The binder in this tutorial covers a largely helical face of an HTH hxlR-type domain-containing protein. Aromatic and aliphatic side chains fill the middle of this surface, with a short loop alongside, basic residues toward one edge and acidic residues toward the other.

Target sequence: MVTKVSEYGICPFATTQRVLTGKWALVIIYQLSTGTKRFNELQRLIPGITQTILTRHLRQLENDKIVERKVYAEVPPRVEYSLTEMGRKFQGVLDAIENWGLEYIEILN

The starting design is a 79-residue helical minibinder: SKEARREFRVISFNLYQHYSFLKAGGASEELLQAFRDRIAKSKEAGKKGDAEKSYEESAAFLNSIPDEVFDEAKKRLSQ

Predicted structure:
């Protein structure tokens, strides 16, 4: 699919597709859907992912306003990741796709 | 378990989505075949109830592909 720059930010399908093309976006969003997690918890939930790669993808999701990073002033500092309001709405879209897909699969069998 | 089956479905959807994305982005047939092979193994493991093992192997497969491959496909598709 050829998507023009002018369509990004205007066309809802092209804009949503950009989030979906993040290599780990769907996995991270799903892991955060069960609650706030620390970095090491997320890393354990994605076998083999390096700290550098996970950091990059979390930053991308934070910049896209899907994930929120929160630092608590403790000793040592505690850093947590959670879905933003928009991230939770996006997870709702994924849940709807899953539910519809499960019903559709039953018809095809 | 319920959680393991959901994780299996999420990673499986991720595999299908990225396969379609990379194909549209002009990825090599060698890579596309590797994706088809991984997807087939994931589907077989799901039938046997090995959802946790399938999730781990699929995540490792995705992790083995450099991010630059996905970035290049994204660039081609946004032209």
């Amino acid at each position: 699919m050829v998507t023009k720059v002018s369509e990004y930010g205007i066309c809802p399908f092209a804009t949503t597709q950009r989030v979906l093309t993040g290599k780990w976006a769907l996995v991270i969003i799903y892991q955060l859907s069960t609650g706030t997690k620390r970095f090491n918890e997320l890393q354990r939930l994605i076998p083999g992912i390096t700290q550098t790669i996970l950091t990059r993808h979390l930053r991308q999701l934070e910049n896209d306003k899907i994930v929120e990073r929160k630092v608590y002033a403790e000793v040592p500092p505690r850093v947590e990741y959670s879905l933003t309001e928009m991230g939770r709405k996006f997870q709702g879209v994924l849940d709807a796709i899953e539910n519809w897909g499960l019903e559709y699969i039953e018809i095809l069998n | 378990s319920k959680e393991a089956r959901r994780e299996f479905r999420v990673i499986s959807f991720n595999l299908y989505q990225h396969y379609s994305f990379l194909k549209a982005g002009g990825a090599s047939e060698e890579l596309l075949q590797a994706f088809r092979d991984r997807i087939a193994k994931s589907k077989e493991a799901g039938k046997k109830g090995d959802a946790e093992k399938s999730y781990e192997e699929s995540a490792a497969f995705l992790n083995s592909i450099p991010d630059e491959v996905f970035d290049e496909a994204k660039k081609r598709l946004s032209q």

All structures and binding outcomes here are computed, and none has been checked by experiment. Each mutant is made from, and compared with, the best design so far, called the parent sequence.

Where does a mutant with histidine in place of the binder's Asn63 belong: stronger binder, weaker binder or no change?

Result: It is a predicted weaker binder. Asn63, in the binder's third helix, rests against target Trp24 and hydrogen-bonds to the backbone of target Gly48. The mutant settles into a different pose in which histidine has no lasting contact, so the small amide may help set the binder's position. The parent sequence stays.

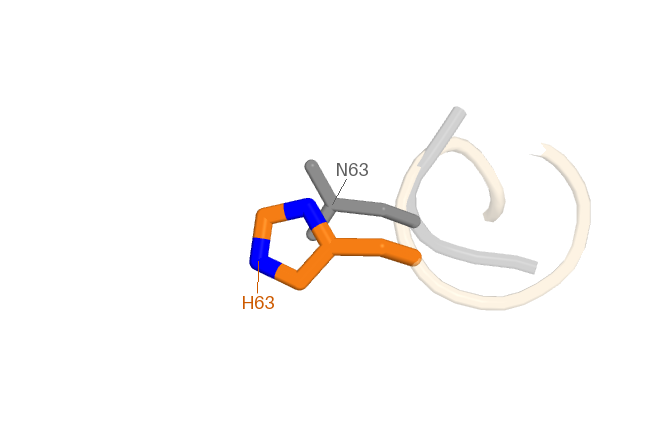
Histidine in place of Asn63, with the old binder overlaid on the new pose, the old side chain gray and the new one orange; target residues, blue in the close-ups, are too distant to appear here. Dashes in these pictures mark polar contacts in a single prediction; the text counts only contacts that most of the models share.

Does lysine in place of the binder's Asp67 leave affinity intact?

Result: No, predicted affinity drops sharply. From the fourth helix, Asp67 forms salt bridges with target Lys23 and Arg56 and a hydrogen bond with target His57. The mutant has no reliable pose, probably because lysine brings a positive charge to an already basic patch.

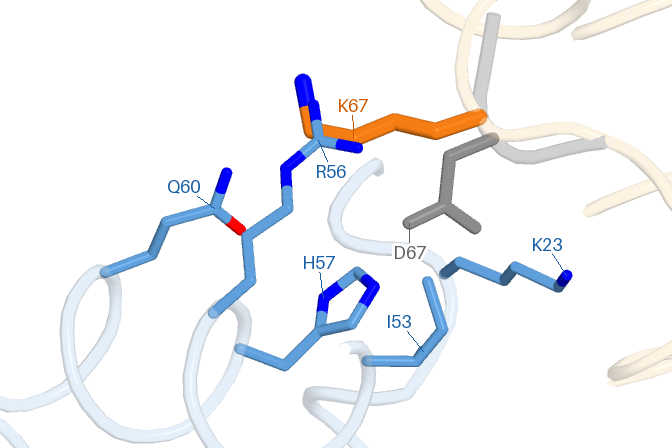
Lysine in place of Asp67, overlaid near target Lys23, Arg56 and His57.

Were the binder to carry proline in place of Arg6, how would it fare?

Result: Likely far worse than the parent sequence. Arg6, in the first helix, lies against target Tyr30 and pairs with target Asp95 and Glu98. Proline has neither the reach nor the charge and can disrupt a helix, any of which could explain why no dependable complex emerges.

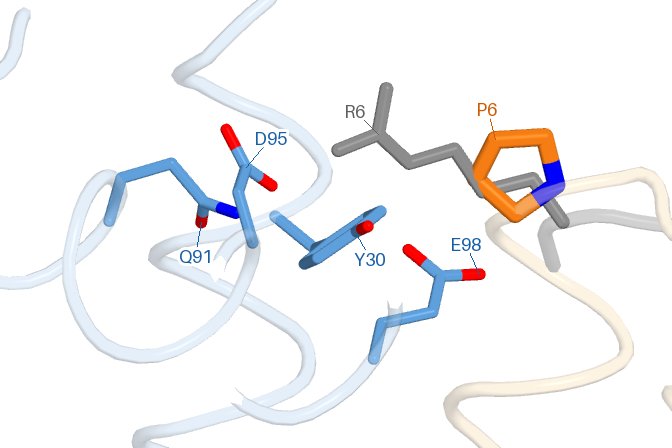
Proline in place of Arg6, overlaid near target Tyr30, Asp95 and Glu98.

Do methionine in place of the binder's Phe21, aspartate in place of Asn63 and valine in place of Ile65 together weaken binding?

Result: Yes, predicted binding is much weaker, and the pose is uncertain. In the parent sequence, Phe21 touches target Thr21, Asn63 bonds to the backbone of target Gly48, and the loop residue Ile65 bonds through its own backbone to target Lys23. Aspartate lacks asparagine's side-chain hydrogen-bond donor, but the blame cannot be assigned to one replacement.

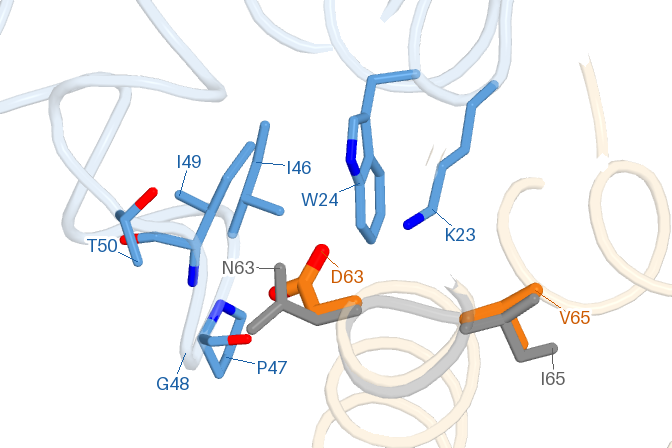
Aspartate in place of Asn63 and valine in place of Ile65, overlaid near target Lys23, Trp24 and Gly48.

Does glutamate in place of the binder's Gln17 reduce affinity?

Result: Yes, it reduces modelled affinity. Gln17, in the first helix, nestles against target Leu20 and hydrogen-bonds to its backbone. Glutamate is similar in shape but charged and unable to donate that bond, which may be why the mutant finds no convincing pose.

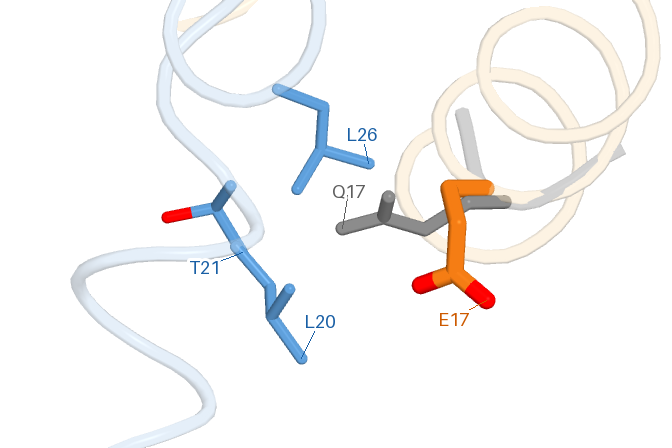
Glutamate in place of Gln17, overlaid near target Leu20, Thr21 and Leu26.

Is a binder with tyrosine in place of Ile11 stronger, weaker or unchanged?

Result: Weaker, by prediction, with no well-defined pose. Ile11, in the first helix, only grazes target Val27, so lost contacts explain little. The larger ring may crowd the interface or the binder's own fold.

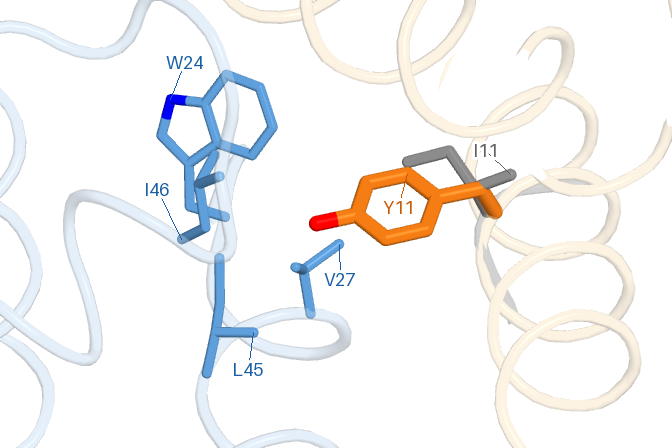
Tyrosine in place of Ile11, overlaid near target Trp24, Val27, Leu45 and Ile46.

Does affinity survive methionine in place of the binder's Ala59?

Result: No, computed affinity falls steeply, and the placement is unreliable. Ala59, in the third helix, sits against target Trp24 and Pro47. Methionine suits these nonpolar neighbours chemically, so its long, unbranched shape may be the difficulty.

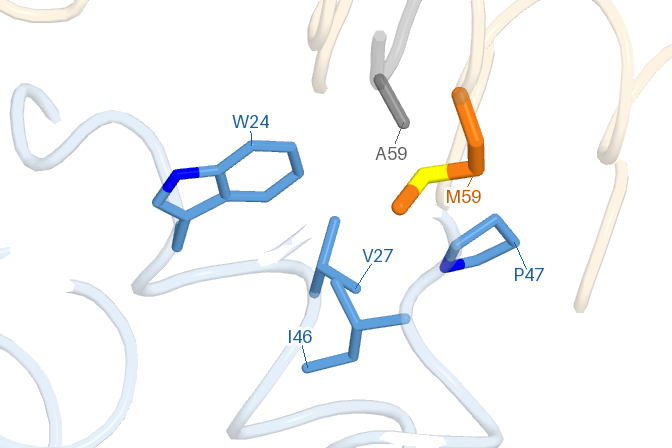
Methionine in place of Ala59, with target Trp24, Val27, Ile46 and Pro47.

How would the binder fare with threonine in place of Asp67?

Result: Likely far worse, again without a trustworthy pose. Neutral threonine cannot form the salt bridges to target Lys23 and Arg56. Taken with the lysine mutant, this suggests that removing the negative charge is costly even when no positive one is added.

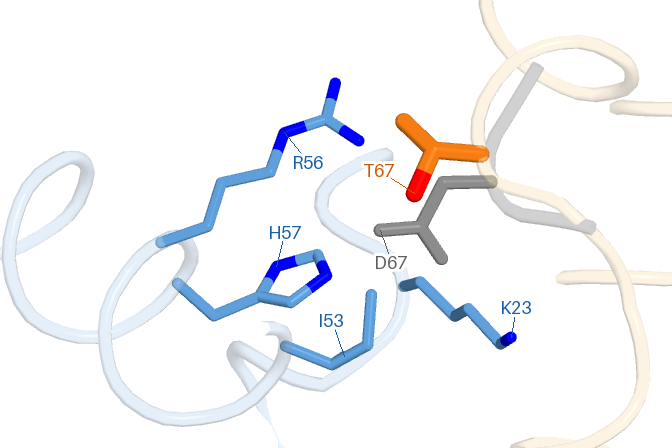
Threonine in place of Asp67, overlaid near target Lys23, Arg56 and His57.

Is binding weakened by aspartate in place of the binder's Asn14, glutamine in place of Leu62 and histidine in place of Asn63?

Result: Yes, greatly in the prediction, and no clear pose remains. Asn14 hydrogen-bonds to the backbone of target Lys23, while Leu62 and Asn63 both lean on target Trp24. Losing a donor and a nonpolar side chain could each add to the cost already seen with histidine alone.

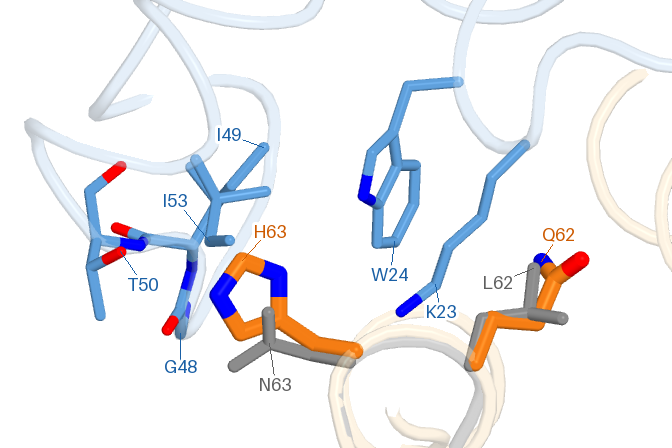
Histidine in place of Asn63 and glutamine in place of Leu62, overlaid near target Lys23, Trp24 and Gly48.

Do leucine in place of the binder's Glu56, histidine in place of Asp71 and isoleucine in place of Leu77 lower affinity?

Result: Yes, predicted affinity is far lower, with the pose in doubt. Glu56 touches target Pro47, Asp71 forms a salt bridge with target Arg56, and Leu77 just brushes target Val2 and Thr3. Losing the salt bridge is a plausible cause, though this mutant does not isolate it.

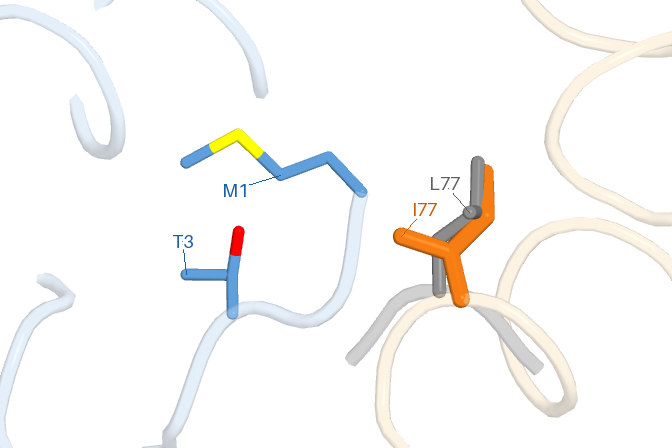
Isoleucine in place of Leu77, overlaid near target Met1 and Thr3.

Which bin suits a binder with isoleucine in place of Phe13, aspartate in place of His18 and tyrosine in place of Leu62: stronger, weaker or no change?

Result: A much weaker binder is predicted, with no settled pose. Phe13 covers target Leu26, His18 touches target Thr21 and bonds to the backbone of target Lys23, and Leu62 meets target Trp24. All three change shape at once, so their effects cannot be separated.

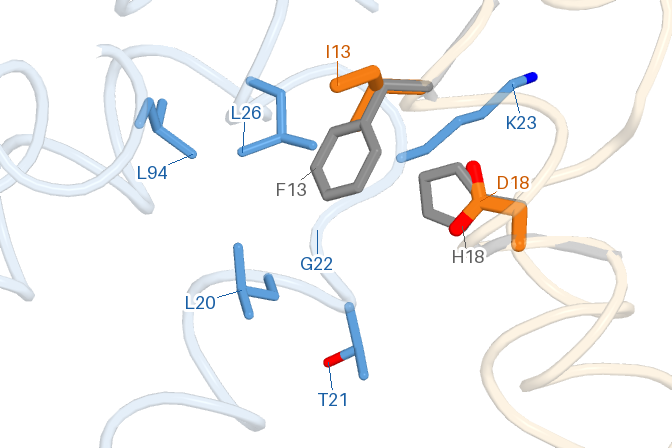
Aspartate in place of His18 and isoleucine in place of Phe13, overlaid near target Thr21, Lys23 and Leu26.

Do leucine in place of the binder's Glu7, isoleucine in place of Ala59 and histidine in place of Asn63 leave affinity intact?

Result: Predicted affinity actually increases, and this mutant becomes the parent sequence. Glu7 hardly reached target Gln31, whereas Leu7 lies against target Tyr30. Ile59 keeps alanine's contacts with target Trp24 and Pro47 and adds Val27 and Ile46. His63 retains the contact with target Trp24 and the bond to the Gly48 backbone. Elsewhere, binder Asn14 trades its hydrogen bond for contact with target Leu26, while binder His18 and Tyr55 lose touch with target Thr21 and Pro47, respectively.

Branched isoleucine may fill the hydrophobic patch in a way methionine could not, but no single replacement can take the credit. Histidine was unfavorable alone, so its effect may depend on its neighbours, or the other replacements may outweigh it.

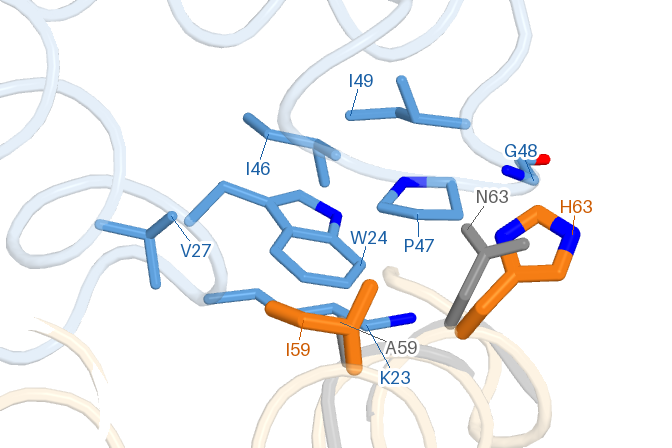
Histidine in place of Asn63 and isoleucine in place of Ala59, with target Trp24, Val27, Ile46, Pro47 and Gly48.

Were the binder to carry isoleucine in place of Ser20, how would it compare with the new parent sequence?

Result: Likely on par. Neither side chain at this first-helix position holds a contact with the target, so the added hydrophobic surface seems to have no partner. Serine is kept.

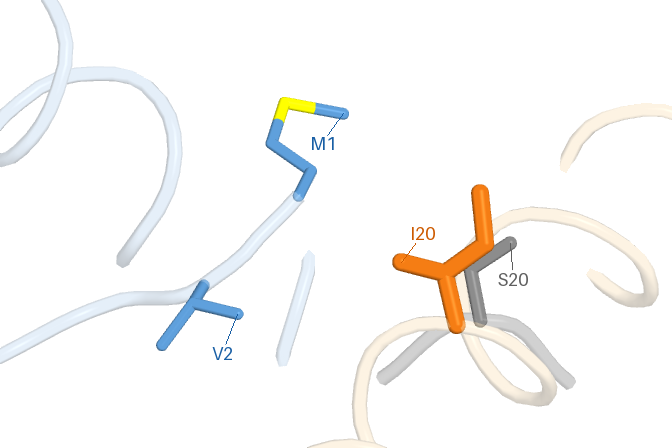
Isoleucine in place of Ser20, with target Met1 and Val2.

Do serine in place of the binder's Phe13, glutamate in place of Asp67 and histidine in place of Leu77 weaken binding?

Result: Yes, modelled binding weakens severely and the pose becomes unreliable. Serine removes the ring that covers target Leu26. Glutamate keeps the charge facing target Lys23 and Arg56 but extends it farther, and Leu77 only skims the start of the target chain. Whether glutamate alone would be tolerated remains open.

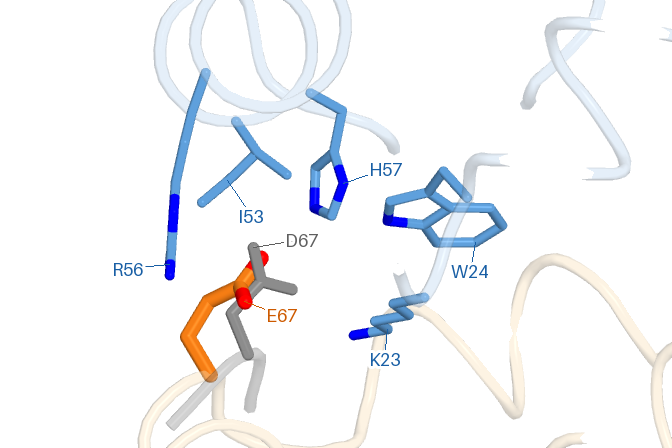
Glutamate in place of Asp67, overlaid near target Lys23, Ile53, Arg56 and His57.

Is affinity reduced by alanine in place of the binder's Val10, methionine in place of Ile65 and asparagine in place of Asp71?

Result: Yes, a large loss is predicted, with no credible pose. Alanine offers target Tyr30 less surface than valine does, and asparagine gives up the salt bridge to target Arg56. Either could matter, as could reshaping the loop where Ile65 bonds to target Lys23.

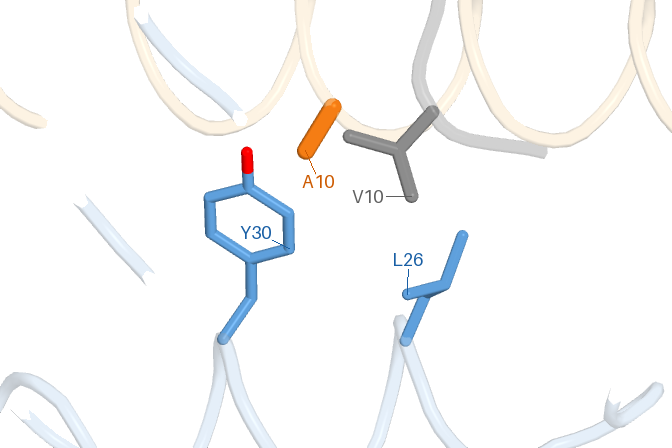
Alanine in place of Val10, with target Leu26 and Tyr30.

Does methionine in place of the binder's Val10 make it stronger, weaker or no different?

Result: Much stronger in the prediction, and the replacement is carried forward. Both side chains lie against target Tyr30 from the first helix, so a new partner at this position does not explain the gain. Longer, flexible methionine may fit the aromatic ring more closely, and it also favors a helix more than valine does.

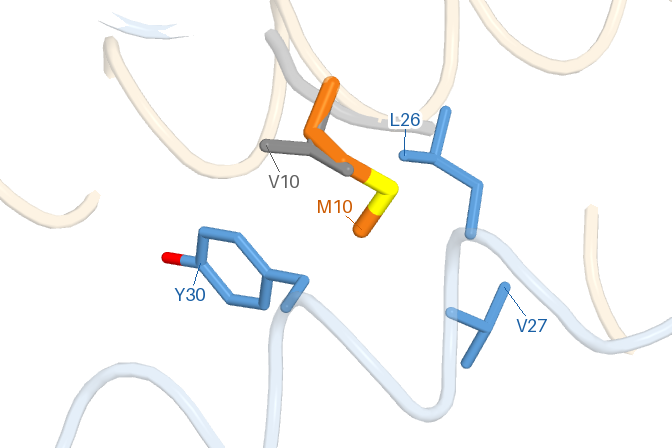
Methionine in place of Val10, with target Leu26, Val27 and Tyr30.

This mutant is the best design overall, with a confidently modelled interface and far better predicted binding than the start. It carries Leu7, Met10, Ile59 and His63.

Final sequence: SKEARRLFRMISFNLYQHYSFLKAGGASEELLQAFRDRIAKSKEAGKKGDAEKSYEESIAFLHSIPDEVFDEAKKRLSQ

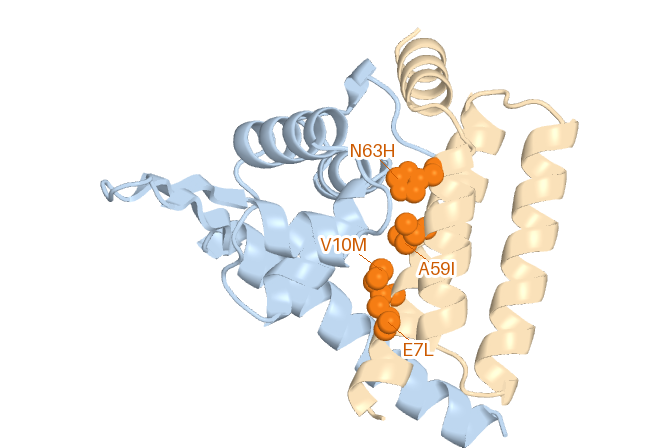
The final complex, with the target pale blue, the binder pale orange and side chains that differ from the start as orange spheres.

The predictions favor a binder that covers two hydrophobic areas of this target. At target Tyr30 and Leu26, they favor substantial nonpolar side chains: binder Met10, which has the clearest individual support, along with Leu7 and Phe13. Around target Trp24, Val27, Ile46 and Pro47, they favor binder Ile59 with Leu62 and His63 beside it, a combination supported only as a group.

Around these areas, the favored design matches charges and exposed backbone. Binder Asp67 and Asp71 face target Lys23 and Arg56, binder Arg6 and Arg9 face target Asp95 and Glu98, and binder His18 and Tyr55 hydrogen-bond to the target backbone. Position 17 prefers neutral glutamine to glutamate. The predictions argue against lysine or threonine at binder position 67, proline at 6, tyrosine at 11, methionine at 59, and histidine at 63 introduced alone, while extra hydrophobic bulk at 20 brings no apparent benefit.